# Minibinder variants against a DUF2993 protein

The target is a DUF2993 domain-containing protein from Cyanobacteriota.

Target sequence: MTLGDREPTEMEESTGKRSRLISKVLAPAVRLWLRSQVEHVEDLHVEITAGDRQILSGYIEQLEISAKNAIYQGLALNQIQLTGQNIRVNAGQIVRGKPLQLLEPIRIQGSVLLEEADLNTSLKAPLLKAGVTEFLQTLLRSGTAGISNDRDLNLQNLTIQLRSQQVVLGATLISDSGNETPIAIRTGFALAAPNLLKLVNPQWLPHAAAKRGLPLSDLDGYTFNLGDETEIHELAIDPEKVTCQGKLIVLPA

The site combines a mostly loop segment with neighboring strands and short helical stretches. The binder has 63 residues and three helices.

Starting binder: DISEEEIEELQEEMLELMLKYRGDGDEEDDEIFNEIQDEGMRQLGPRELERRMFELYLRRAMQ

The predicted pose of the binder on its target:
Amino acid sequence: MTLGDREPTEMEESTGKRSRLISKVLAPAVRLWLRSQVEHVEDLHVEITAGDRQILSGYIEQLEISAKNAIYQGLALNQIQLTGQNIRVNAGQIVRGKPLQLLEPIRIQGSVLLEEADLNTSLKAPLLKAGVTEFLQTLLRSGTAGISNDRDLNLQNLTIQLRSQQVVLGATLISDSGNETPIAIRTGFALAAPNLLKLVNPQWLPHAAAKRGLPLSDLDGYTFNLGDETEIHELAIDPEKVTCQGKLIVLPA
Amino acid sequence: DISEEEIEELQEEMLELMLKYRGDGDEEDDEIFNEIQDEGMRQLGPRELERRMFELYLRRAMQ
Repeated sequence: MTLGDREPTEMEESTGKRSRLISKVLAPAVRLWLRSQVEHVEDLHVEITAGDRQILSGYIEQLEISAKNAIYQGLALNQIQLTGQNIRVNAGQIVRGKPLQLLEPIRIQGSVLLEEADLNTSLKAPLLKAGVTEFLQTLLRSGTAGISNDRDLNLQNLTIQLRSQQVVLGATLISDSGNETPIAIRTGFALAAPNLLKLVNPQWLPHAAAKRGLPLSDLDGYTFNLGDETEIHELAIDPEKVTCQGKLIVLPA
Repeated sequence: DISEEEIEELQEEMLELMLKYRGDGDEEDDEIFNEIQDEGMRQLGPRELERRMFELYLRRAMQ
């Protein structure tokens, strides 16, 4: 077979070296780094765009990421589509087999989809569980001010249900005698700022399936601070799913 | 001038209507609920009505 005997041209050789560097070294290193950032991920696809001269210095012009069923810090994400730009990595160490490291903060933008079942699974993880629990305890403290509020009440069986433009957060209140009573809050969310979510028309429900609720005026203006590295630009709450579009800044380790 | 007992009866009726999940003829129940809620708001104001209703539910739950 004579095809393998031909020497590559200068252009063909140069293109082949850059393609092999991306495919054999950089892409696997990026995939390994991404897998190290999550507890679980399926169908992880990575597309790298890099300029000819700049890739040798560790510059990645664009990184496209798609995945399914990821678990990030305990939060279950059904679908992920992300794009990062202007990424600088330790290319010299990567070619020597060292782990990928970010040299500068990177901006990642895109969208995620969370299903209701995923959100309820995520309630077992510290981040979401703590946030929902603290929120419900704040409600309970306001409601027990006239009785006794020396301590937090016993809340179990946290749930999240998705409605049109609203979320129903539920729990079971367990009395000292062991009686179980349901409690729920129905609320919408709005963006007070890209990194601040606020409640919209929060209402107390005697149980998650109740038709009627009462306004919770004391929770008007309650906010969740998403941190300085997180921005949400669009948030859509629908039955069974939430879609979110935004940006994230990933800091170097 | 409404008594504390009458306020408690109003609150209990409101709570019972709130506990209904779904039922036939909900339109009549909605009208009754709205009338009772309006009376509660006139007597107590919206914030005190909200507080008392939630307190009533929690008191029942903690018994």

The site spans target W204 to D218, with patches around G143 and T181. Every substitution is in the binder, and residues numbered above 63 belong to the target. All structures and binding effects are model predictions, so experiments might show otherwise.

## Mutant 1

M to D at position 18 replaces a helix 1 residue lying against target W204, P206 and R212 through L214. R to L at 47 replaces a helix 3 residue touching S217 and salt-bridging D218. Predicted binding deteriorates versus the start, which remains the working design. No reliable pose emerges; burying a carboxylate and removing the bridge could both cost.

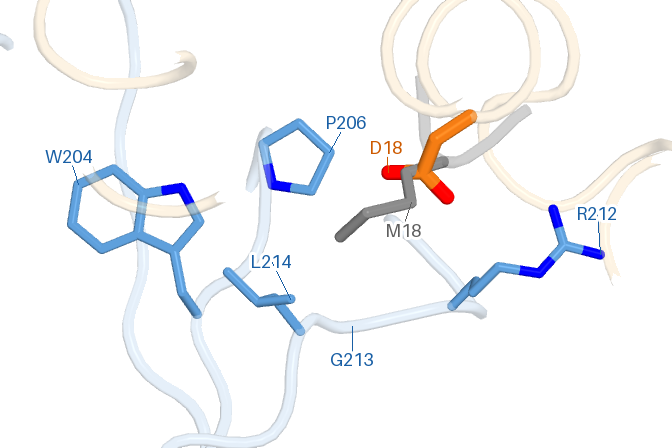
M to D at 18 near target W204, P206 and L214, with the old side chain gray, the new orange and target residues blue. Dashes in these pictures mark polar contacts in a single prediction; only those that persist from model to model count as bonds in the text.

## Mutant 2

The substitutions are D to Y at position 29, E to F at 55 and Q to T at 63. D29 grazes target R212, E55 meets G146 and I147, and Q63's backbone hydrogen-bonds to N179. Modelled binding is greatly diminished. With the pose uncertain, the cause is unresolved.

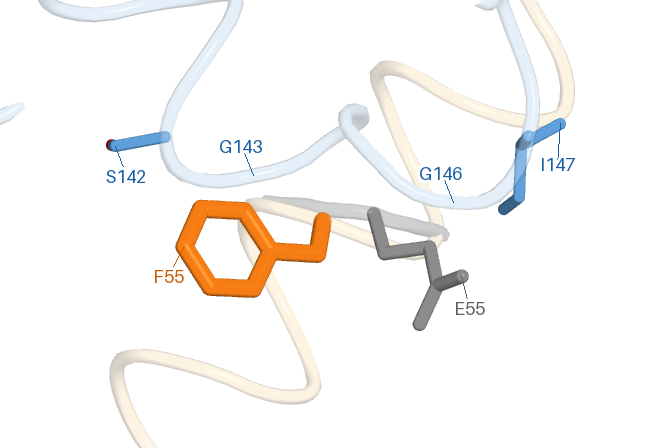
E to F at 55, near target G146 and I147.

## Mutant 3

F to I at position 33 accompanies F to M at 54. F33, in helix 2, rests on target R212; F54, in helix 3, sits among L139, L140, G143, I183 and W204. With these changes, the complex is expected to form far less readily. Its geometry is unclear, but either ring may supply important packing.

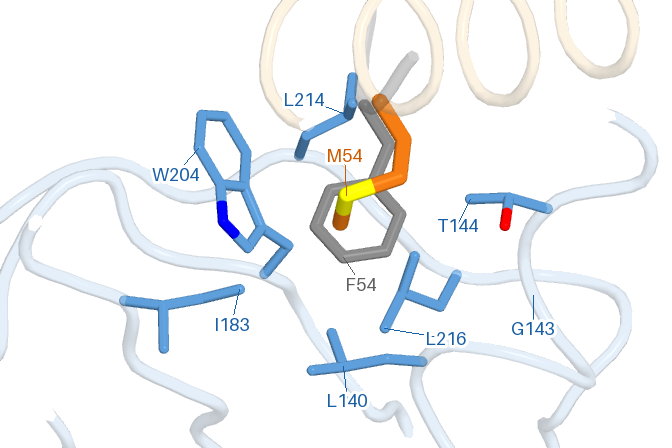
F to M at 54, among target L140, I183 and W204.

## Mutant 4

K to A at position 20, a loop residue brushing target K211, joins F to I at 33, against R212. The mutant is predicted to bind far less strongly than the working design, with no dependable pose. K20's marginal contact makes loss of the F33 ring the likelier cause.

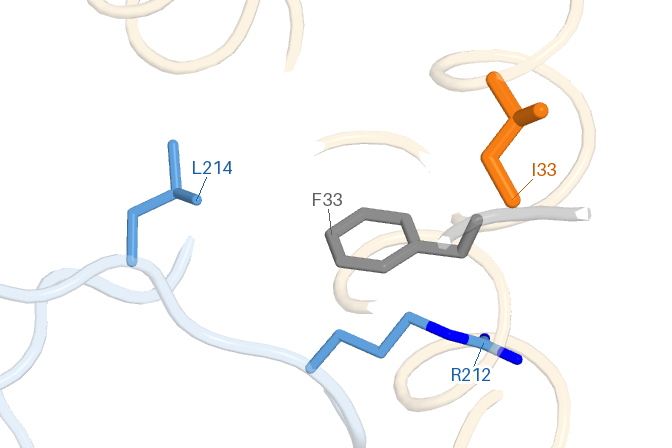
F to I at 33, overlaid on the earlier pose near target R212 and L214.

## Mutant 5

E to D at position 50 shortens a helix 3 residue that contacts target P215 and hydrogen-bonds to S217. M to Q at 62 replaces one grazing L153 and S175. The result is a computed gain in affinity, and both enter the working design.

D50 keeps P215 but drops the S217 bonds, while Q62 stays peripheral. Elsewhere, binder Y21 trades A209 packing for a backbone bond with K211, R22 meets H207, and N34 hydrogen-bonds to R212. This resettling may explain the gain, though neither substitution is isolated.

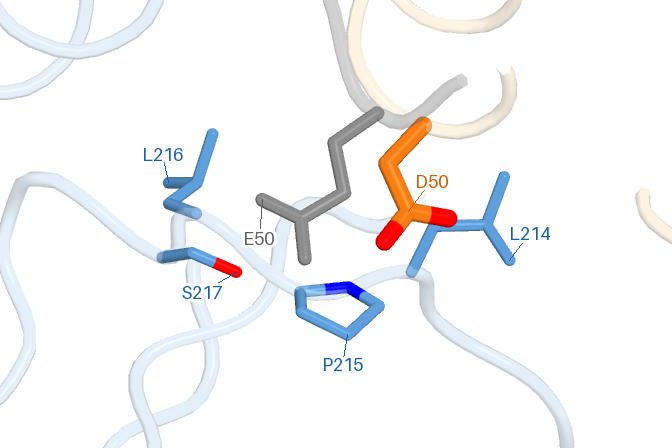
E to D at 50, beside target P215 and S217.

## Mutant 6

R to L at position 47 and M to R at 53 replace the salt bridge to target D218 and a helix 3 contact with L214. Predicted binding deteriorates sharply. No pose is trustworthy; a lost charge pair and a new charge beside leucine are both plausible penalties.

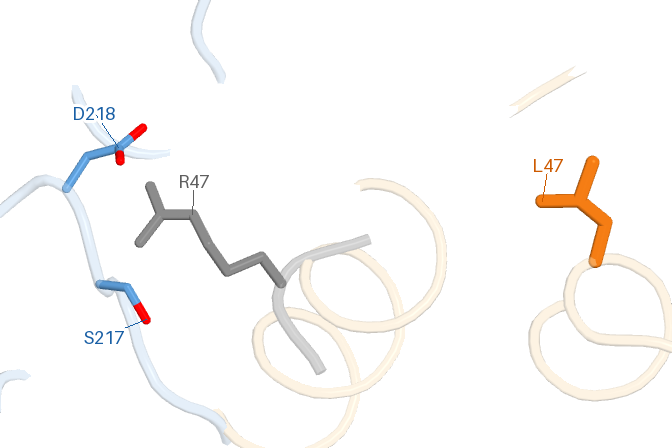
R to L at 47, overlaid on the earlier pose near target S217 and D218.

## Mutant 7

This mutant carries G to W at position 23, G to E at 25 and F to Y at 33. Loop residue G23 shares a backbone hydrogen bond with target A209, G25 skims K211, and F33 meets R212. Computed binding is strongly diminished, leaving the placement uncertain. The loop may need glycine's flexibility, or the added hydroxyl may fit poorly.

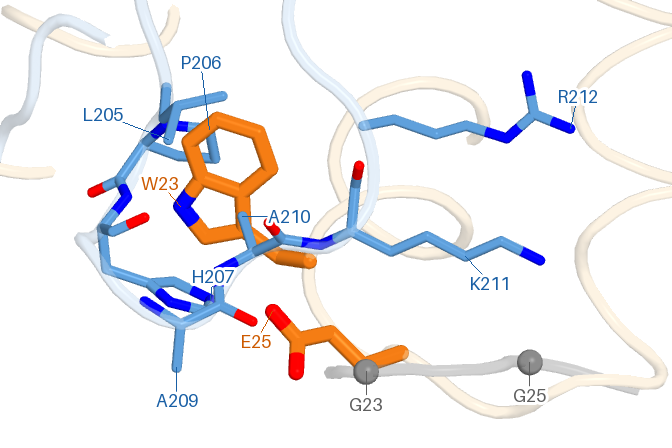
G to W at 23 and G to E at 25, overlaid on the earlier pose near target A209 and K211.

## Mutant 8

G to E at position 23 alters the backbone partner of target A209. F to M at 54 replaces a ring now contacting L140, G143, T144, I183, W204 and L216. The complex is predicted to form much less readily. Without a reliable structure, loop strain and poorer pocket filling both remain possible.

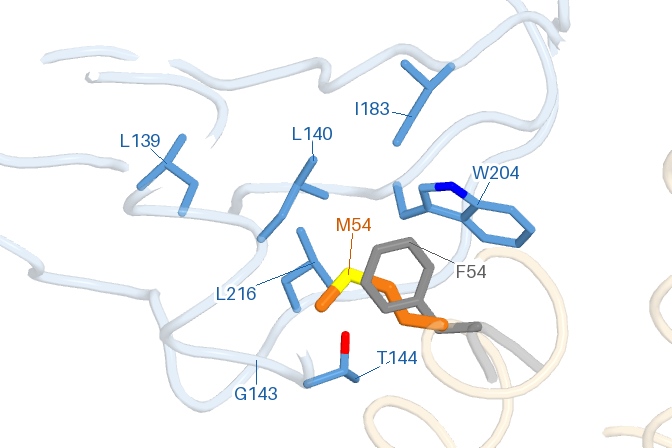
F to M at 54, near target L140, W204 and L216.

## Mutant 9

F to Q at position 33, M to F at 53 and F to T at 54 change residues facing target R212, L214 and the I183 pocket, respectively. The modelled mutant binds far less strongly and finds no clear placement. Swapping two rings for polar groups probably sacrifices hydrophobic packing.

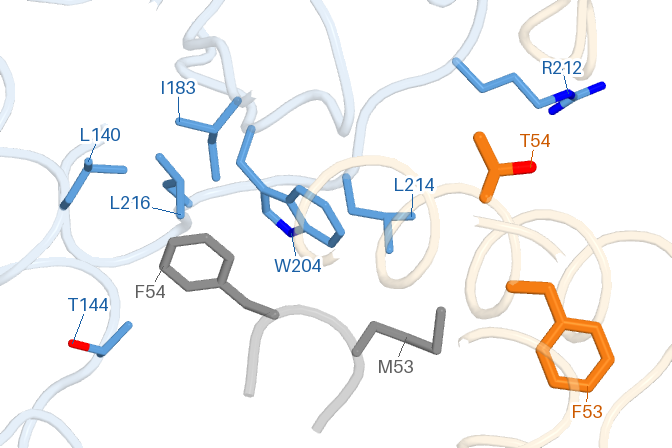
F to T at 54 and M to F at 53, overlaid on the earlier pose near target I183, W204 and L214.

## Mutant 10

R to L at position 22, a loop contact with target H207, accompanies F to L at 54, in the pocket. The prediction is a large loss in affinity.

L22 reaches P206 and R212 through L214, while L54 no longer touches I183 or L216. Binder A61 gains L173, but M14 loses L214, and M18 loses W204 and P206. Leucine may underfill the pocket, and L22 may displace helix 1.

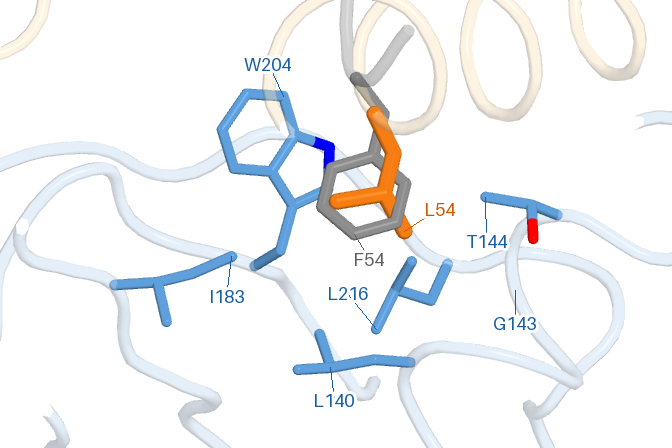
F to L at 54, among target L140, I183, W204 and L216.

## Mutant 11

M to W at position 14 enlarges a helix 1 contact with target L214. Y to M at 21 changes a loop residue resting on R212 and backbone-bonded to K211. Modelled binding deteriorates severely. The pose is unresolved, so crowding at 14 or a loosened loop are only conjectures.

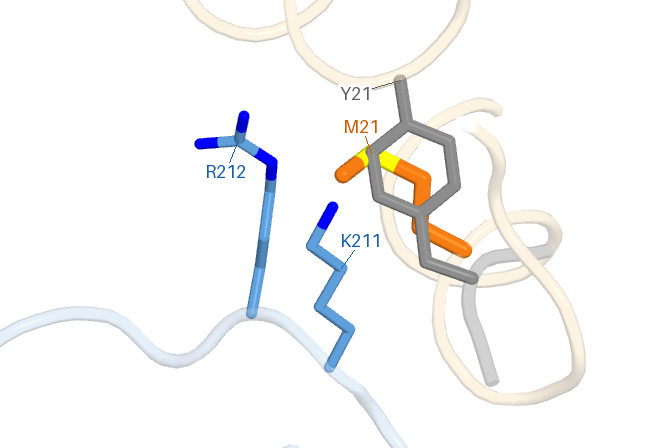
Y to M at 21, overlaid on the earlier pose near target K211 and R212.

## Mutant 12

R to H at position 22, against target H207, comes with D to T at 30, the helix 2 salt-bridge partner of K211 and R212. Predicted binding is diminished.

H22 adds a hydrogen bond to H207 and binder E55 gains T144, but T30 only grazes R212. Backbone bonds from L19 to H207 and Y21 to K211 also disappear. The lost bridges and bonds probably outweigh the additions.

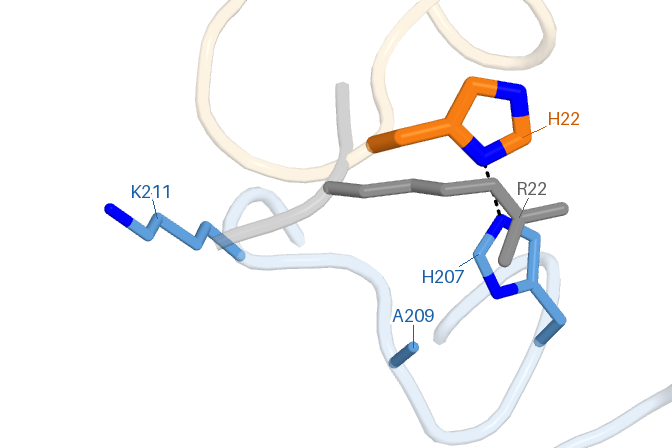
R to H at 22, near target H207, A209 and K211.

## Mutant 13

Helix 3 receives R to M at position 51, Y to I at 57 and L to W at 58. R51 lacks a lasting target contact, and L58 touches T144. Y57 lies against T181, I183, W204 and P206, hydrogen-bonding to the backbone of P182 and P206. The complex is expected to form far less readily, and its arrangement is uncertain. Losing the well-connected ring or adding bulk beside it could be responsible.

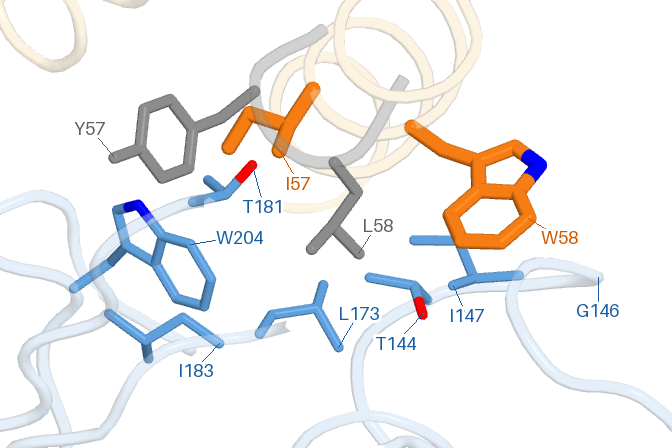
Y to I at 57 and L to W at 58, near target T144, T181 and W204.

## Mutant 14

M to F at position 18 and Y to F at 57 alter residues sharing target W204 and P206; A to V at 61 alters a T181 contact. The mutant is predicted to bind about as strongly as the working design, and is not carried forward.

F18 adds L205 and R212, V61 keeps T181, and F57 retains most packing without the hydrogen bonds. Binder R47 gains S217, while L19 and Y21 lose backbone bonds and D30 loses its K211 bridge. Gains and losses may cancel.

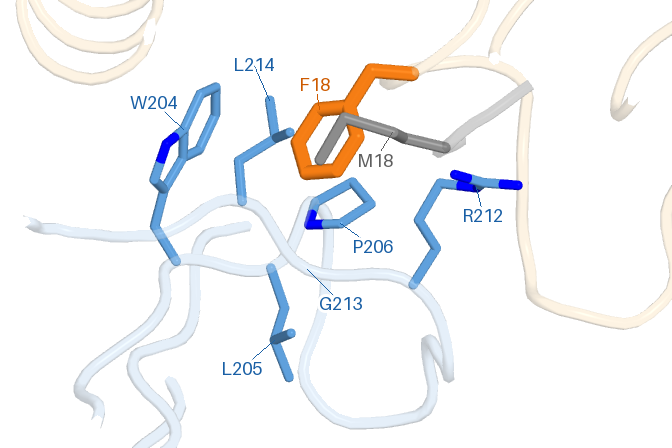
M to F at 18, near target W204, L205 and P206.

## Mutant 15

The substitutions are R to L at position 47, R to K at 51 and F to W at 54. R47 pairs with target D218, R51 has no stable partner, and F54 fills the pocket. The computed loss in affinity is large, with no convincing pose. Tryptophan may overfill the pocket, compounding the missing bridge.

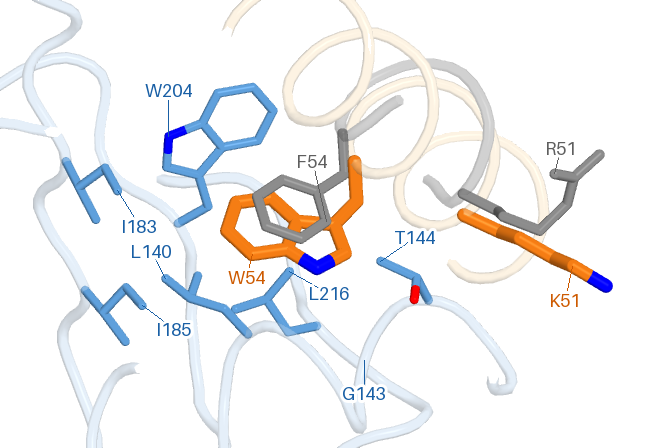
F to W at 54 and R to K at 51, with target L140, I183 and W204.

## Mutant 16

R to K at position 22, F to A at 33 and E to K at 55 replace contacts with target H207, R212 and I147, respectively. Predicted binding deteriorates markedly. New contacts cannot be assigned, but alanine probably leaves R212 without its packing partner.

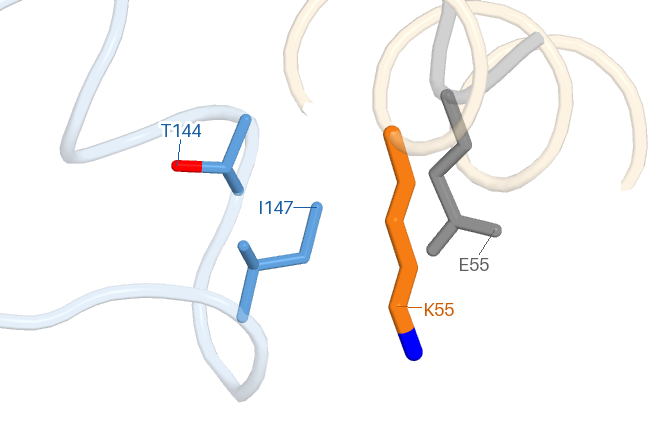
E to K at 55, near target T144 and I147.

## Mutant 17

M to W at position 18 enlarges the residue against target W204, P206, G213 and L214. Q to N at 37 shortens a helix 2 residue brushing L214. Modelled binding is greatly diminished, with no settled pose. Since a mutant with phenylalanine at 18 holds level, tryptophan may exceed the available room.

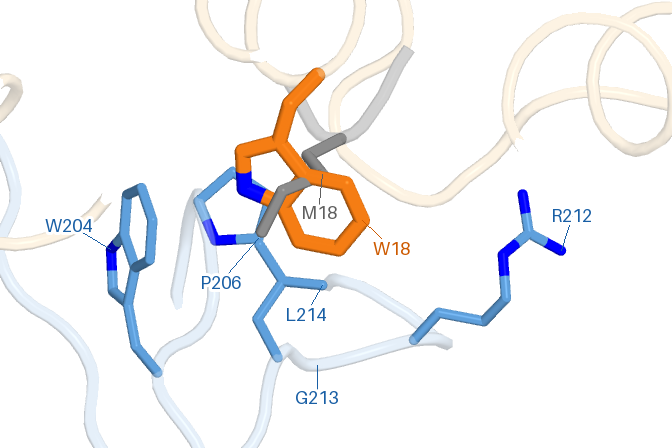
M to W at 18, near target W204, P206 and L214.

## Mutant 18

This mutant combines G to L at position 40, D to Q at 50 and L to M at 58. G40, in helix 2, has no persistent target contact; D50 touches P215 and L58 touches T144. The complex is predicted to form more readily, and all three substitutions are kept.

The pose shifts. Q50 lies against L214 and L216 and hydrogen-bonds to the P215 backbone, while M58 reaches L173 and T181. Binder L17 gains a backbone bond to R212, Y21 trades its K211 bond for packing with H207 and A209, and M14 and M18 leave L214. Neutral glutamine may suit this nonpolar stretch, and L40, still without a steady contact, may stabilize its helix. Their shares cannot be separated.

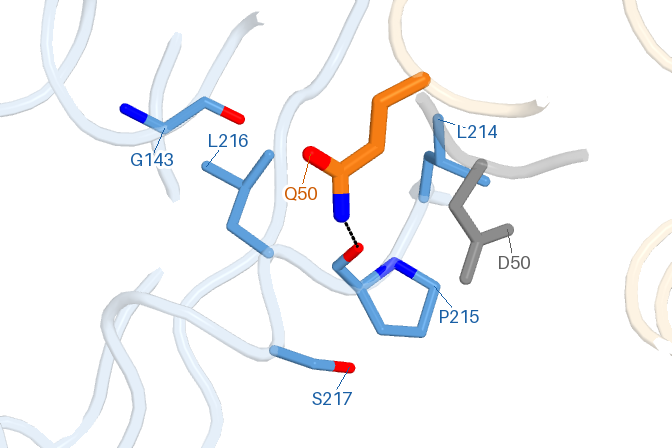
D to Q at 50, beside target L214, P215 and L216.

## Final design and what the target favors

Mutant 18 is the best overall, with predicted binding far better than the start. It differs from the start at L40, Q50, M58 and Q62.

Final binder: DISEEEIEELQEEMLELMLKYRGDGDEEDDEIFNEIQDELMRQLGPRELQRRMFELYMRRAQQ

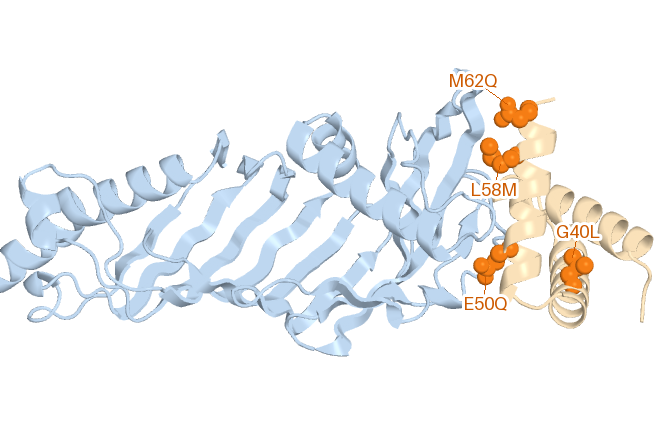
The final complex, with the target pale blue, the binder pale orange and side chains differing from the start as orange spheres.

The predictions favor a hydrophobic cluster around target W204: phenylalanine at binder position 54, an aromatic ring at 57, methionine at 53, and methionine or perhaps phenylalanine at 18. Around it, they favor F33 against target R212, an acid at 30 for K211 and R212, R47 for D218, and glycine at loop position 23. Glutamine at 50 and methionine at 58 belong to the best combination.

Every mutant combines substitutions, so single-position preferences are inferences. With that caution, the predictions argue against replacing F33 or F54, even with other aromatics, placing aspartate or tryptophan at 18, and removing the flanking salt bridges.